Fitting a nanobody to a helical face of a DUF309 protein

An exposed leucine sits on one helix of our target, a DUF309 domain-containing protein from Ignavibacteria. An isoleucine and a valine extend this greasy patch, and lysines and acidic residues surround it. Our binder is a nanobody, and we follow it through a series of candidates, each made from the best design so far, which we call the parent. Every structure and every effect on binding here comes from computation, with no experiment behind it.

The target reads: MNFQDELLKGVALFNDHEFFQAHDVFEDIWMECKNEEKLFFQGMVQISVGCFHAISGNMRGANSQLEKGIEKLKKFSPLHRKIDLKSLIIDINVLSLEVKKQINDKVGIGYESFPKIKLNLS

The starting nanobody reads: QVQLQESGGGLVQAGGSLRLSCAASGSTFNILVMGWYRQAPGKLRELVAAISDDGATKYADSVKGRFTISRDNAKNTVYLQMNSLKAEDTAVYYCNAGKLEYGSLNAYWGQGTQVTVSS

Folding the sequences together gives this model.
Amino acid sequence: MNFQDELLKGVALFNDHEFFQAHDVFEDIWMECKNEEKLFFQGMVQISVGCFHAISGNMRGANSQLEKGIEKLKKFSPLHRKIDLKSLIIDINVLSLEVKKQINDKVGIGYESFPKIKLNLS
Amino acid sequence: QVQLQESGGGLVQAGGSLRLSCAASGSTFNILVMGWYRQAPGKLRELVAAISDDGATKYADSVKGRFTISRDNAKNTVYLQMNSLKAEDTAVYYCNAGKLEYGSLNAYWGQGTQVTVSS
């Protein structure tokens, strides 16, 4: 509950493609949170690490982390801590398919193919 | 194995409409996402639209407001309604599906269908 401001910092970093820094923020929250929130923030860490690997060209590492992260985040769909997980999950699935294609076709992934975390303020 | 079959491509005048269909057959359980990509000659394949099994959608900026993706889960079929077509929409359109198998999302691709927009 008291980590919502830190969550928003992580979201801003994530959406600016600062994925390594975003994972640090989410990991700090993960260490302090309890119960089901621990699973949620582990998922956020894993998609951040996955995106970091993808933008860095490590497609096998990206694939592994995205799969683990989305498995956890699905349990919190469609909405958790004002995050639109329904939108985030399809973005992650699209990136995952691109990552798998790039394992063989090493063309690179454009910034438009990366997920955005959208907040549902209502 | 999942097989994808596209249909509905063809020649259309600028400003016109087409509807593409893609049916999945074979082992179709756990198809979490279906979508459309396109490739024009000399260009890379690019995402057009995707739709999840729960109805969430994603569109390329170049087609927002003109194209609509929809999905019939019972038939394992995805549709792309393309309105206000432009010459730059000319491409081979490929159906894509992501199927969750043993914790991994595996990609399947169709053979492609040609869309040609003439002035």

We number sequentially along each chain, without an antibody numbering scheme. At the outset, the binder's CDR3 lays Leu105 against target Asn93 and Leu97, while its Ser104 hydrogen-bonds to target Glu67 and Lys100. In CDR2, Ser52 and Ala56 rest on target Ile90. The framework takes part too: Leu47 covers target Val94, Lys58 forms a salt bridge with target Asp91, and Trp109 leans on target Lys101.

We begin with Asp54Glu in CDR2 and Gly103Tyr in CDR3, and predicted binding is weaker. The longer glutamate keeps the aspartate's contacts with target Lys86, adding a salt bridge to Lys74 and a hydrogen bond to Ser77. The tyrosine, like the glycine, only grazes target Glu67. But the pose shifts: binder Ser104 loses both hydrogen bonds, and binder Tyr37 loses its bond to target Glu98. Those losses seem to outweigh the local gains.

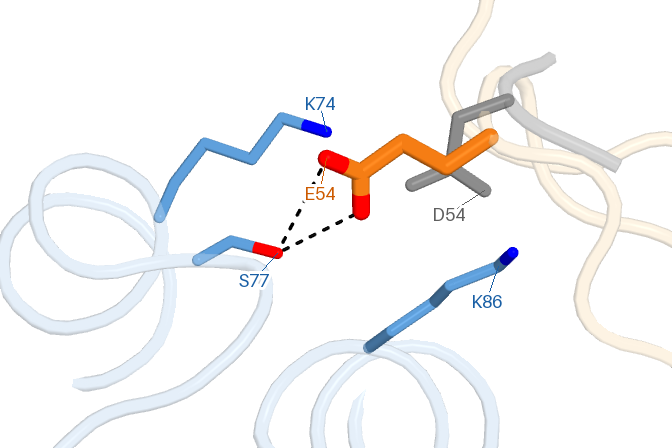
Asp54Glu beside target Lys74, Ser77 and Lys86, with the old side chain in gray, the new one in orange and target residues in blue. Dashes in these pictures mark polar contacts in a single prediction; some don't hold up in repeat predictions, and the text doesn't count them.

Gly98Asp and Leu105Ile, both in CDR3, make predicted binding much weaker. The model finds no dependable placement for this candidate, so we can reason only from the parent's contacts. Aspartate puts a charge where glycine brushes the target's nonpolar Leu97, and isoleucine branches closer to the backbone than leucine, which may spoil the fit against Asn93 and Leu97.

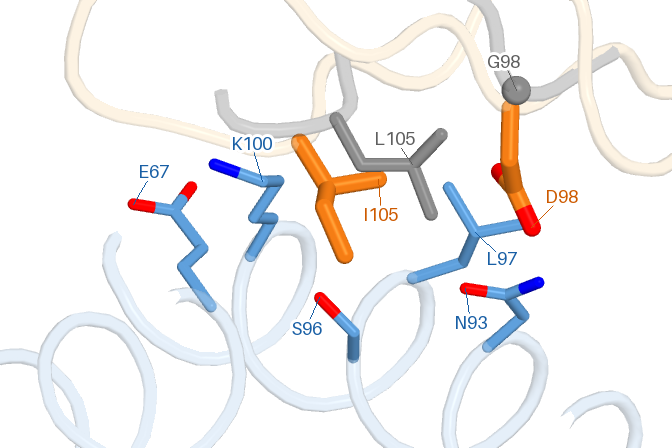
Leu105Ile and Gly98Asp, laid onto the parent's pose, near target Asn93, Leu97 and Lys100.

With Gly103Gln and Leu105Met, predicted binding is again much weaker, and the pose is uncertain. Methionine is hydrophobic but may not reproduce leucine's shape against target Leu97. Losing the glycine near target Glu67 could also restrict how CDR3 bends.

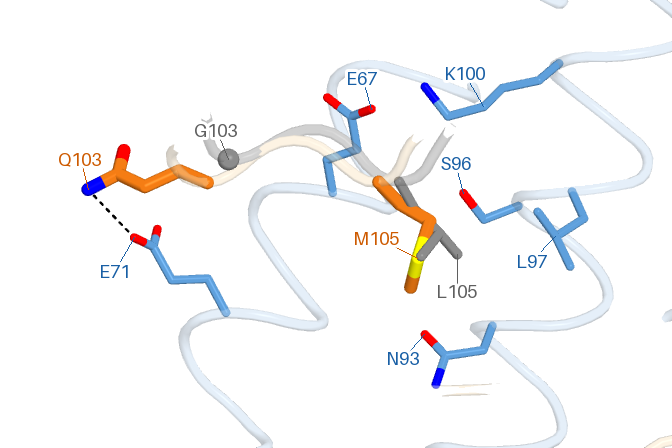
Leu105Met and Gly103Gln with target Glu67, Asn93, Leu97 and Lys100.

Ser52Leu with Leu105Tyr gives far weaker predicted binding. Both enlarge side chains that already sit against the target, the serine on Ile90 and the leucine on Asn93 and Leu97. Crowding is plausible, though we have no reliable complex to inspect.

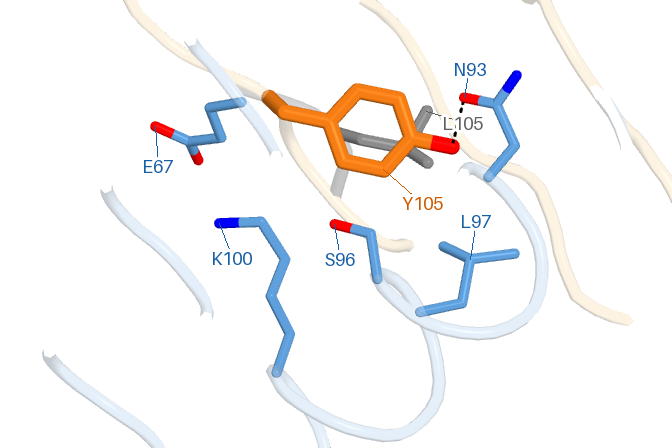
Leu105Tyr with target Asn93, Ser96, Leu97 and Lys100.

Next comes Ile51Trp alone, in CDR2, and predicted binding is weaker. Isoleucine makes only glancing contact with target Ile90, and the much larger tryptophan does no more. The contacts do not explain the decline; perhaps the ring disturbs the nanobody's own packing.

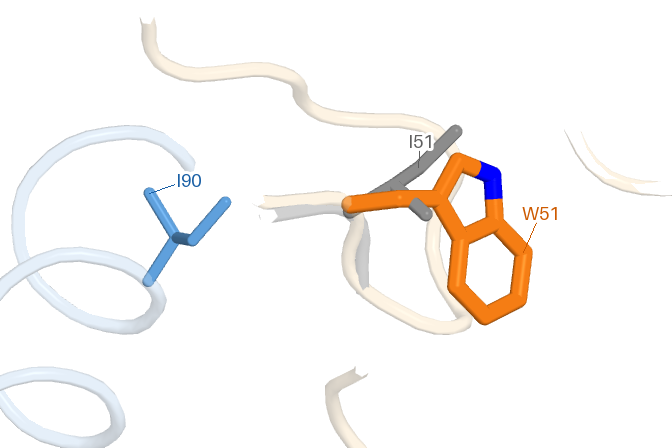
Ile51Trp with target Ile90.

Leu105Arg, also alone, leaves predicted binding much weaker, with no settled pose. This time we can assign the effect to one position. The leucine packs against target Asn93 and Leu97, and its backbone hydrogen-bonds to target Lys100. Arginine brings a long, positively charged side chain to a greasy spot beside that lysine, which likely suits it in neither shape nor charge.

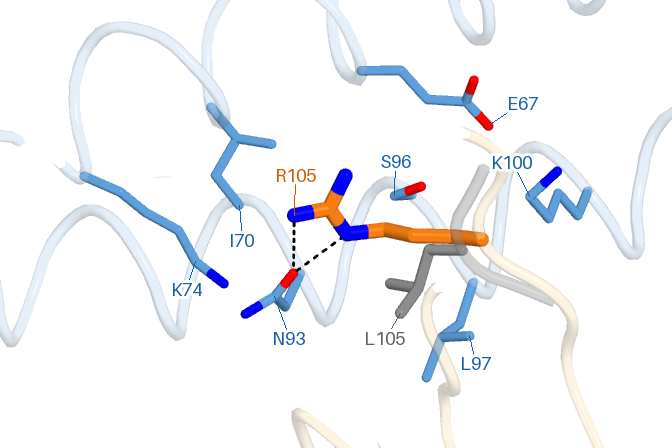
Leu105Arg among target Glu67, Asn93, Leu97 and Lys100.

For Ser52Tyr combined with Asn106Ile in CDR3, predicted binding is far weaker, and the model cannot place the binder with confidence. The asparagine only skims target Leu97 and Lys100, so it has little contact to lose, though it may help shape the loop. The tyrosine may be too large for the space serine fills against target Ile90.

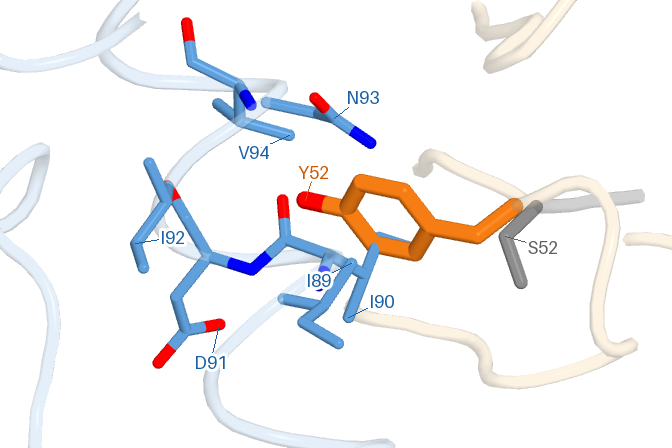
Ser52Tyr, laid onto the parent's pose, near target Ile90, Asn93 and Val94.

Leu32Phe in CDR1 and Gly55Phe in CDR2 together yield much weaker predicted binding and no trustworthy pose. In the parent, the leucine just reaches target Lys74 and the glycine has no lasting contact, so lost contacts explain little. Glycine often permits tight turns, and replacing it may distort CDR2.

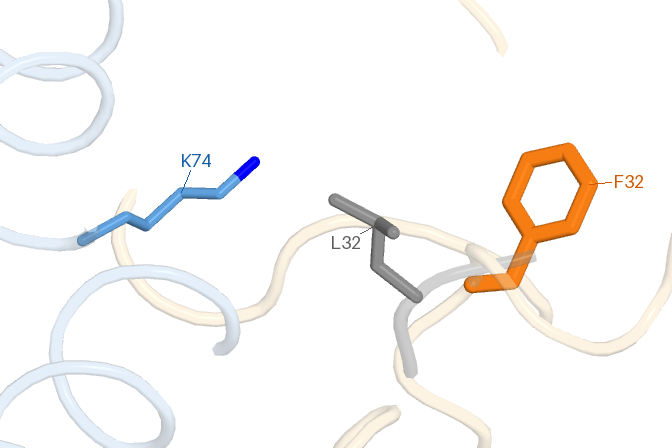
Leu32Phe, laid onto the parent's pose, beside target Lys74.

Now take Thr57Phe in CDR2 with Leu105Glu: predicted binding is much weaker. The threonine hardly meets target Ile90, and with the pose unresolved we cannot say what the ring does. Glutamate might seem a partner for target Lys100, but it gives up a hydrophobic side chain against Leu97.

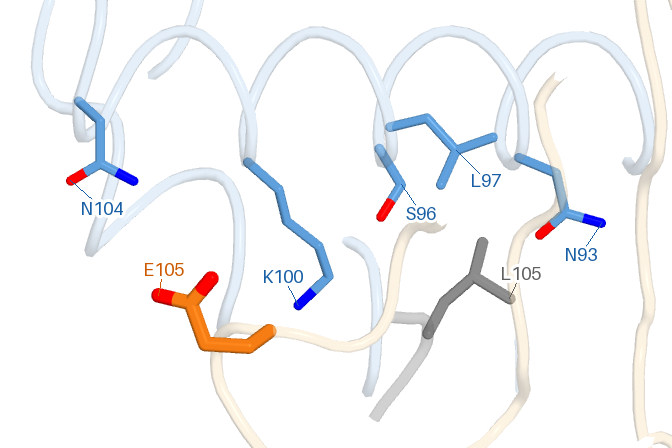
Leu105Glu, laid onto the parent's pose, near target Asn93, Leu97 and Lys100.

Pairing Leu105Glu with Ala107Val in CDR3 also makes predicted binding much weaker, without a convincing pose. Valine adds bulk where alanine lightly touches target Leu97. The glutamate is common to both of these candidates, making it the natural suspect, although it is never tested alone.

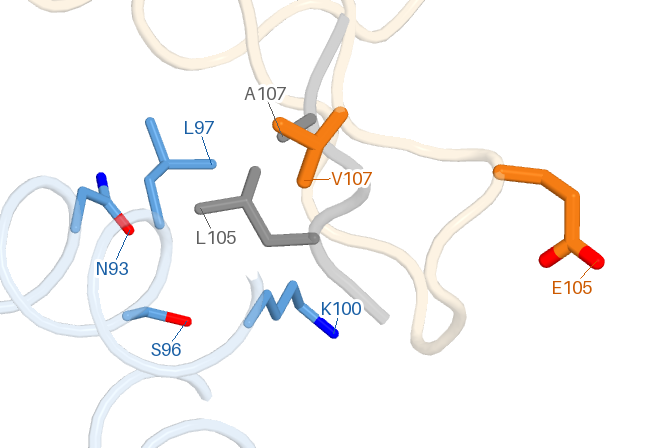
Leu105Glu and Ala107Val, laid onto the parent's pose, near target Asn93, Leu97 and Lys100.

Predicted binding with Thr57Ser and Ser104Ile is far weaker, and the binder's placement is in doubt. The first substitution trims a residue at the fringe of target Ile90. The second removes the hydroxyl from a residue that hydrogen-bonds to target Glu67 and Lys100. Setting a nonpolar group between those charges seems the likelier problem.

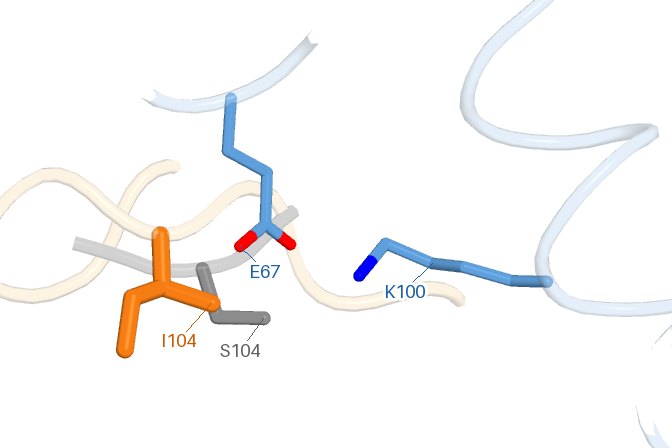
Ser104Ile with target Glu67 and Lys100.

Asp54Tyr and Ala107Met bring much weaker predicted binding, with no clear pose. The aspartate lies against target Lys86 and shares a backbone hydrogen bond with it, and tyrosine removes the negative charge beside that lysine. Methionine may be too long for alanine's place near target Leu97. Either could be responsible.

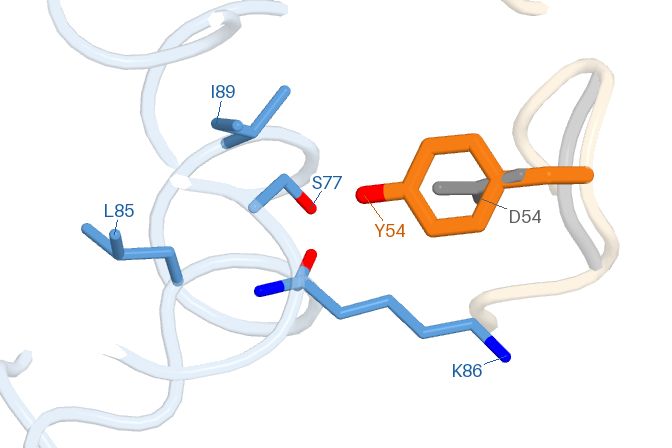
Asp54Tyr, laid onto the parent's pose, near target Ser77, Lys86 and Ile89.

When Ser52Phe joins Thr57Glu, predicted binding is much weaker and the pose remains undetermined. Glutamate brings a charge near the target's hydrophobic Ile90, while phenylalanine replaces the small serine resting on it. Leucine, tyrosine and phenylalanine at binder position 52 all fare badly, which suggests limited room, although each arrives with another substitution.

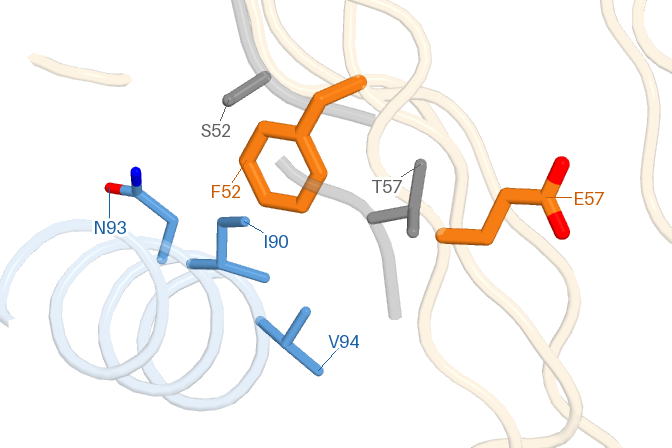
Ser52Phe and Thr57Glu with target Ile90, Asn93 and Val94.

Asp54Val plus Gly98Asp leaves predicted binding far weaker, and no reliable complex emerges. Valine takes away the acid beside target Lys86, and the new aspartate again sets a charge near target Leu97. Both look like poor chemical matches, but we cannot separate their effects.

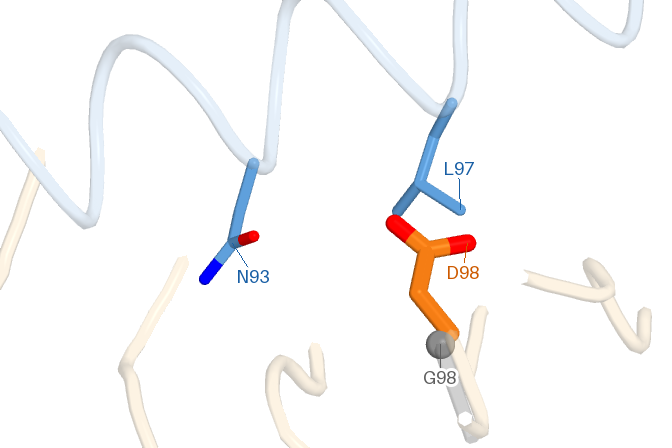
Gly98Asp, laid onto the parent's pose, near target Asn93 and Leu97.

Val33Ile, alone in CDR1, makes predicted binding stronger. Valine only brushes target Asn93 and Leu97, whereas isoleucine packs against Ile90 and Asn93. One added carbon apparently closes a gap while keeping the same branched, nonpolar character. This candidate becomes the parent.

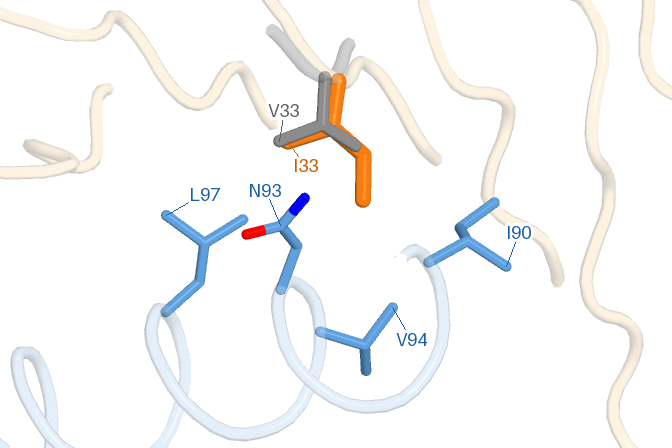
Val33Ile with target Ile90, Asn93, Val94 and Leu97.

On that parent we make Leu100Glu and Ala107Pro in CDR3, and predicted binding is stronger. The leucine has no persistent target contact, while glutamate comes just within reach of target Lys74, an opposite charge. Proline turns alanine's light touch on target Leu97 into packing against both Leu97 and Lys100, and its compact ring may also stiffen the loop. We cannot divide the credit, and both substitutions carry forward.

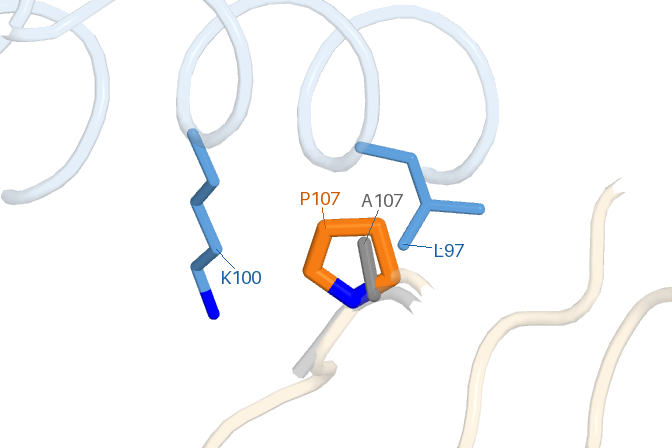
Ala107Pro with target Leu97 and Lys100.

With Gly98Leu and Pro107Leu, predicted binding is much weaker than the parent's, and the model loses a definite pose. The proline's fit against target Leu97 and Lys100 is given up, and two sizeable side chains now approach Leu97. Since both aspartate and leucine at binder position 98 appear in poor candidates, space may matter there as much as charge. The parent stays.

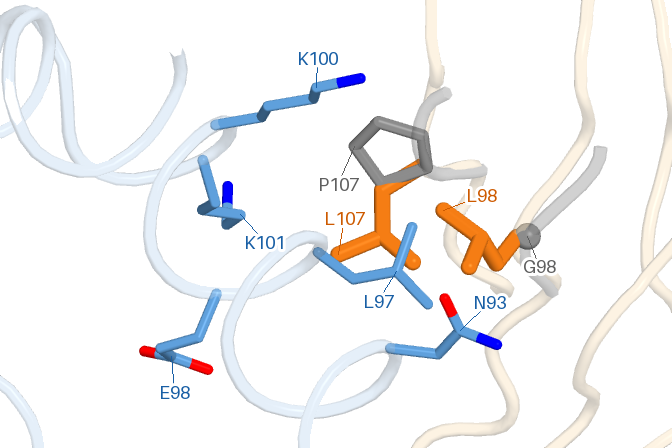
Pro107Leu and Gly98Leu, laid onto the parent's pose, near target Leu97, Glu98, Lys100 and Lys101.

Phe29Leu in CDR1 with Thr57Ile in CDR2 gives stronger predicted binding. Neither residue at binder position 29 holds a contact with the target, and isoleucine, like threonine, only grazes target Ile90. The contacts therefore do not account for the gain, which might come from how the loops are supported. Both substitutions are kept.

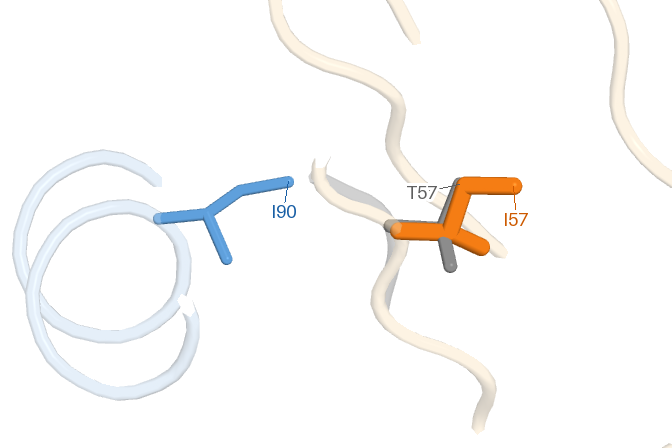
Thr57Ile with target Ile90.

That candidate is the best overall. It carries Phe29Leu, Val33Ile, Thr57Ile, Leu100Glu and Ala107Pro, its modelled interface is confident, and its predicted binding is much stronger than that of the starting nanobody.

Its sequence is: QVQLQESGGGLVQAGGSLRLSCAASGSTLNILIMGWYRQAPGKLRELVAAISDDGAIKYADSVKGRFTISRDNAKNTVYLQMNSLKAEDTAVYYCNAGKEEYGSLNPYWGQGTQVTVSS

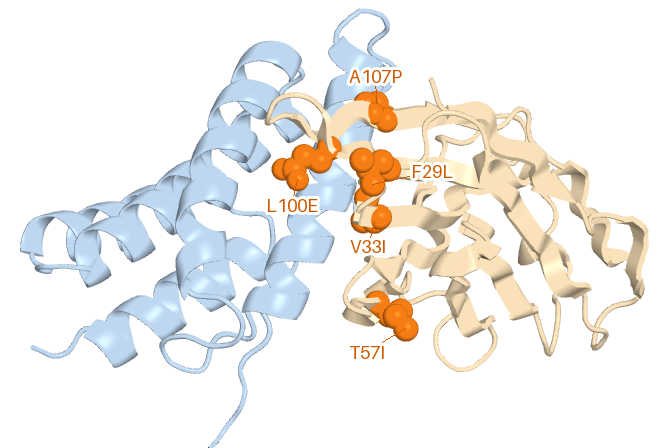
The whole final complex, with the target in pale blue, the binder in pale orange and the side chains that differ from the start as orange spheres.

So what does this target want? The predictions favor close-fitting, modestly sized nonpolar side chains along its helix. Around target Leu97, that means leucine at binder position 105, with its backbone bonded to target Lys100, and proline at 107. Over target Ile90, it means isoleucine at binder position 33, with small residues at 52 and 56. The framework completes the cover, with binder Leu47 on target Val94 and Glu112, and binder Trp109 on target Lys101.

Around this patch, the predictions favor polar partners for the target's charges. In the final model, binder Glu100 forms a salt bridge with target Lys74, binder Lys58 pairs with target Asp91, and binder Ser104 hydrogen-bonds to target Glu67.

They argue against replacing binder Leu105, most directly with arginine, and against tryptophan at binder position 51. Less firmly, because the substitutions come in pairs, they discourage bulk at binder position 52, any side chain in place of binder Gly98, and a nonpolar residue at 104. They also suggest that a new salt bridge is worth little if the binder shifts and loses hydrogen bonds elsewhere.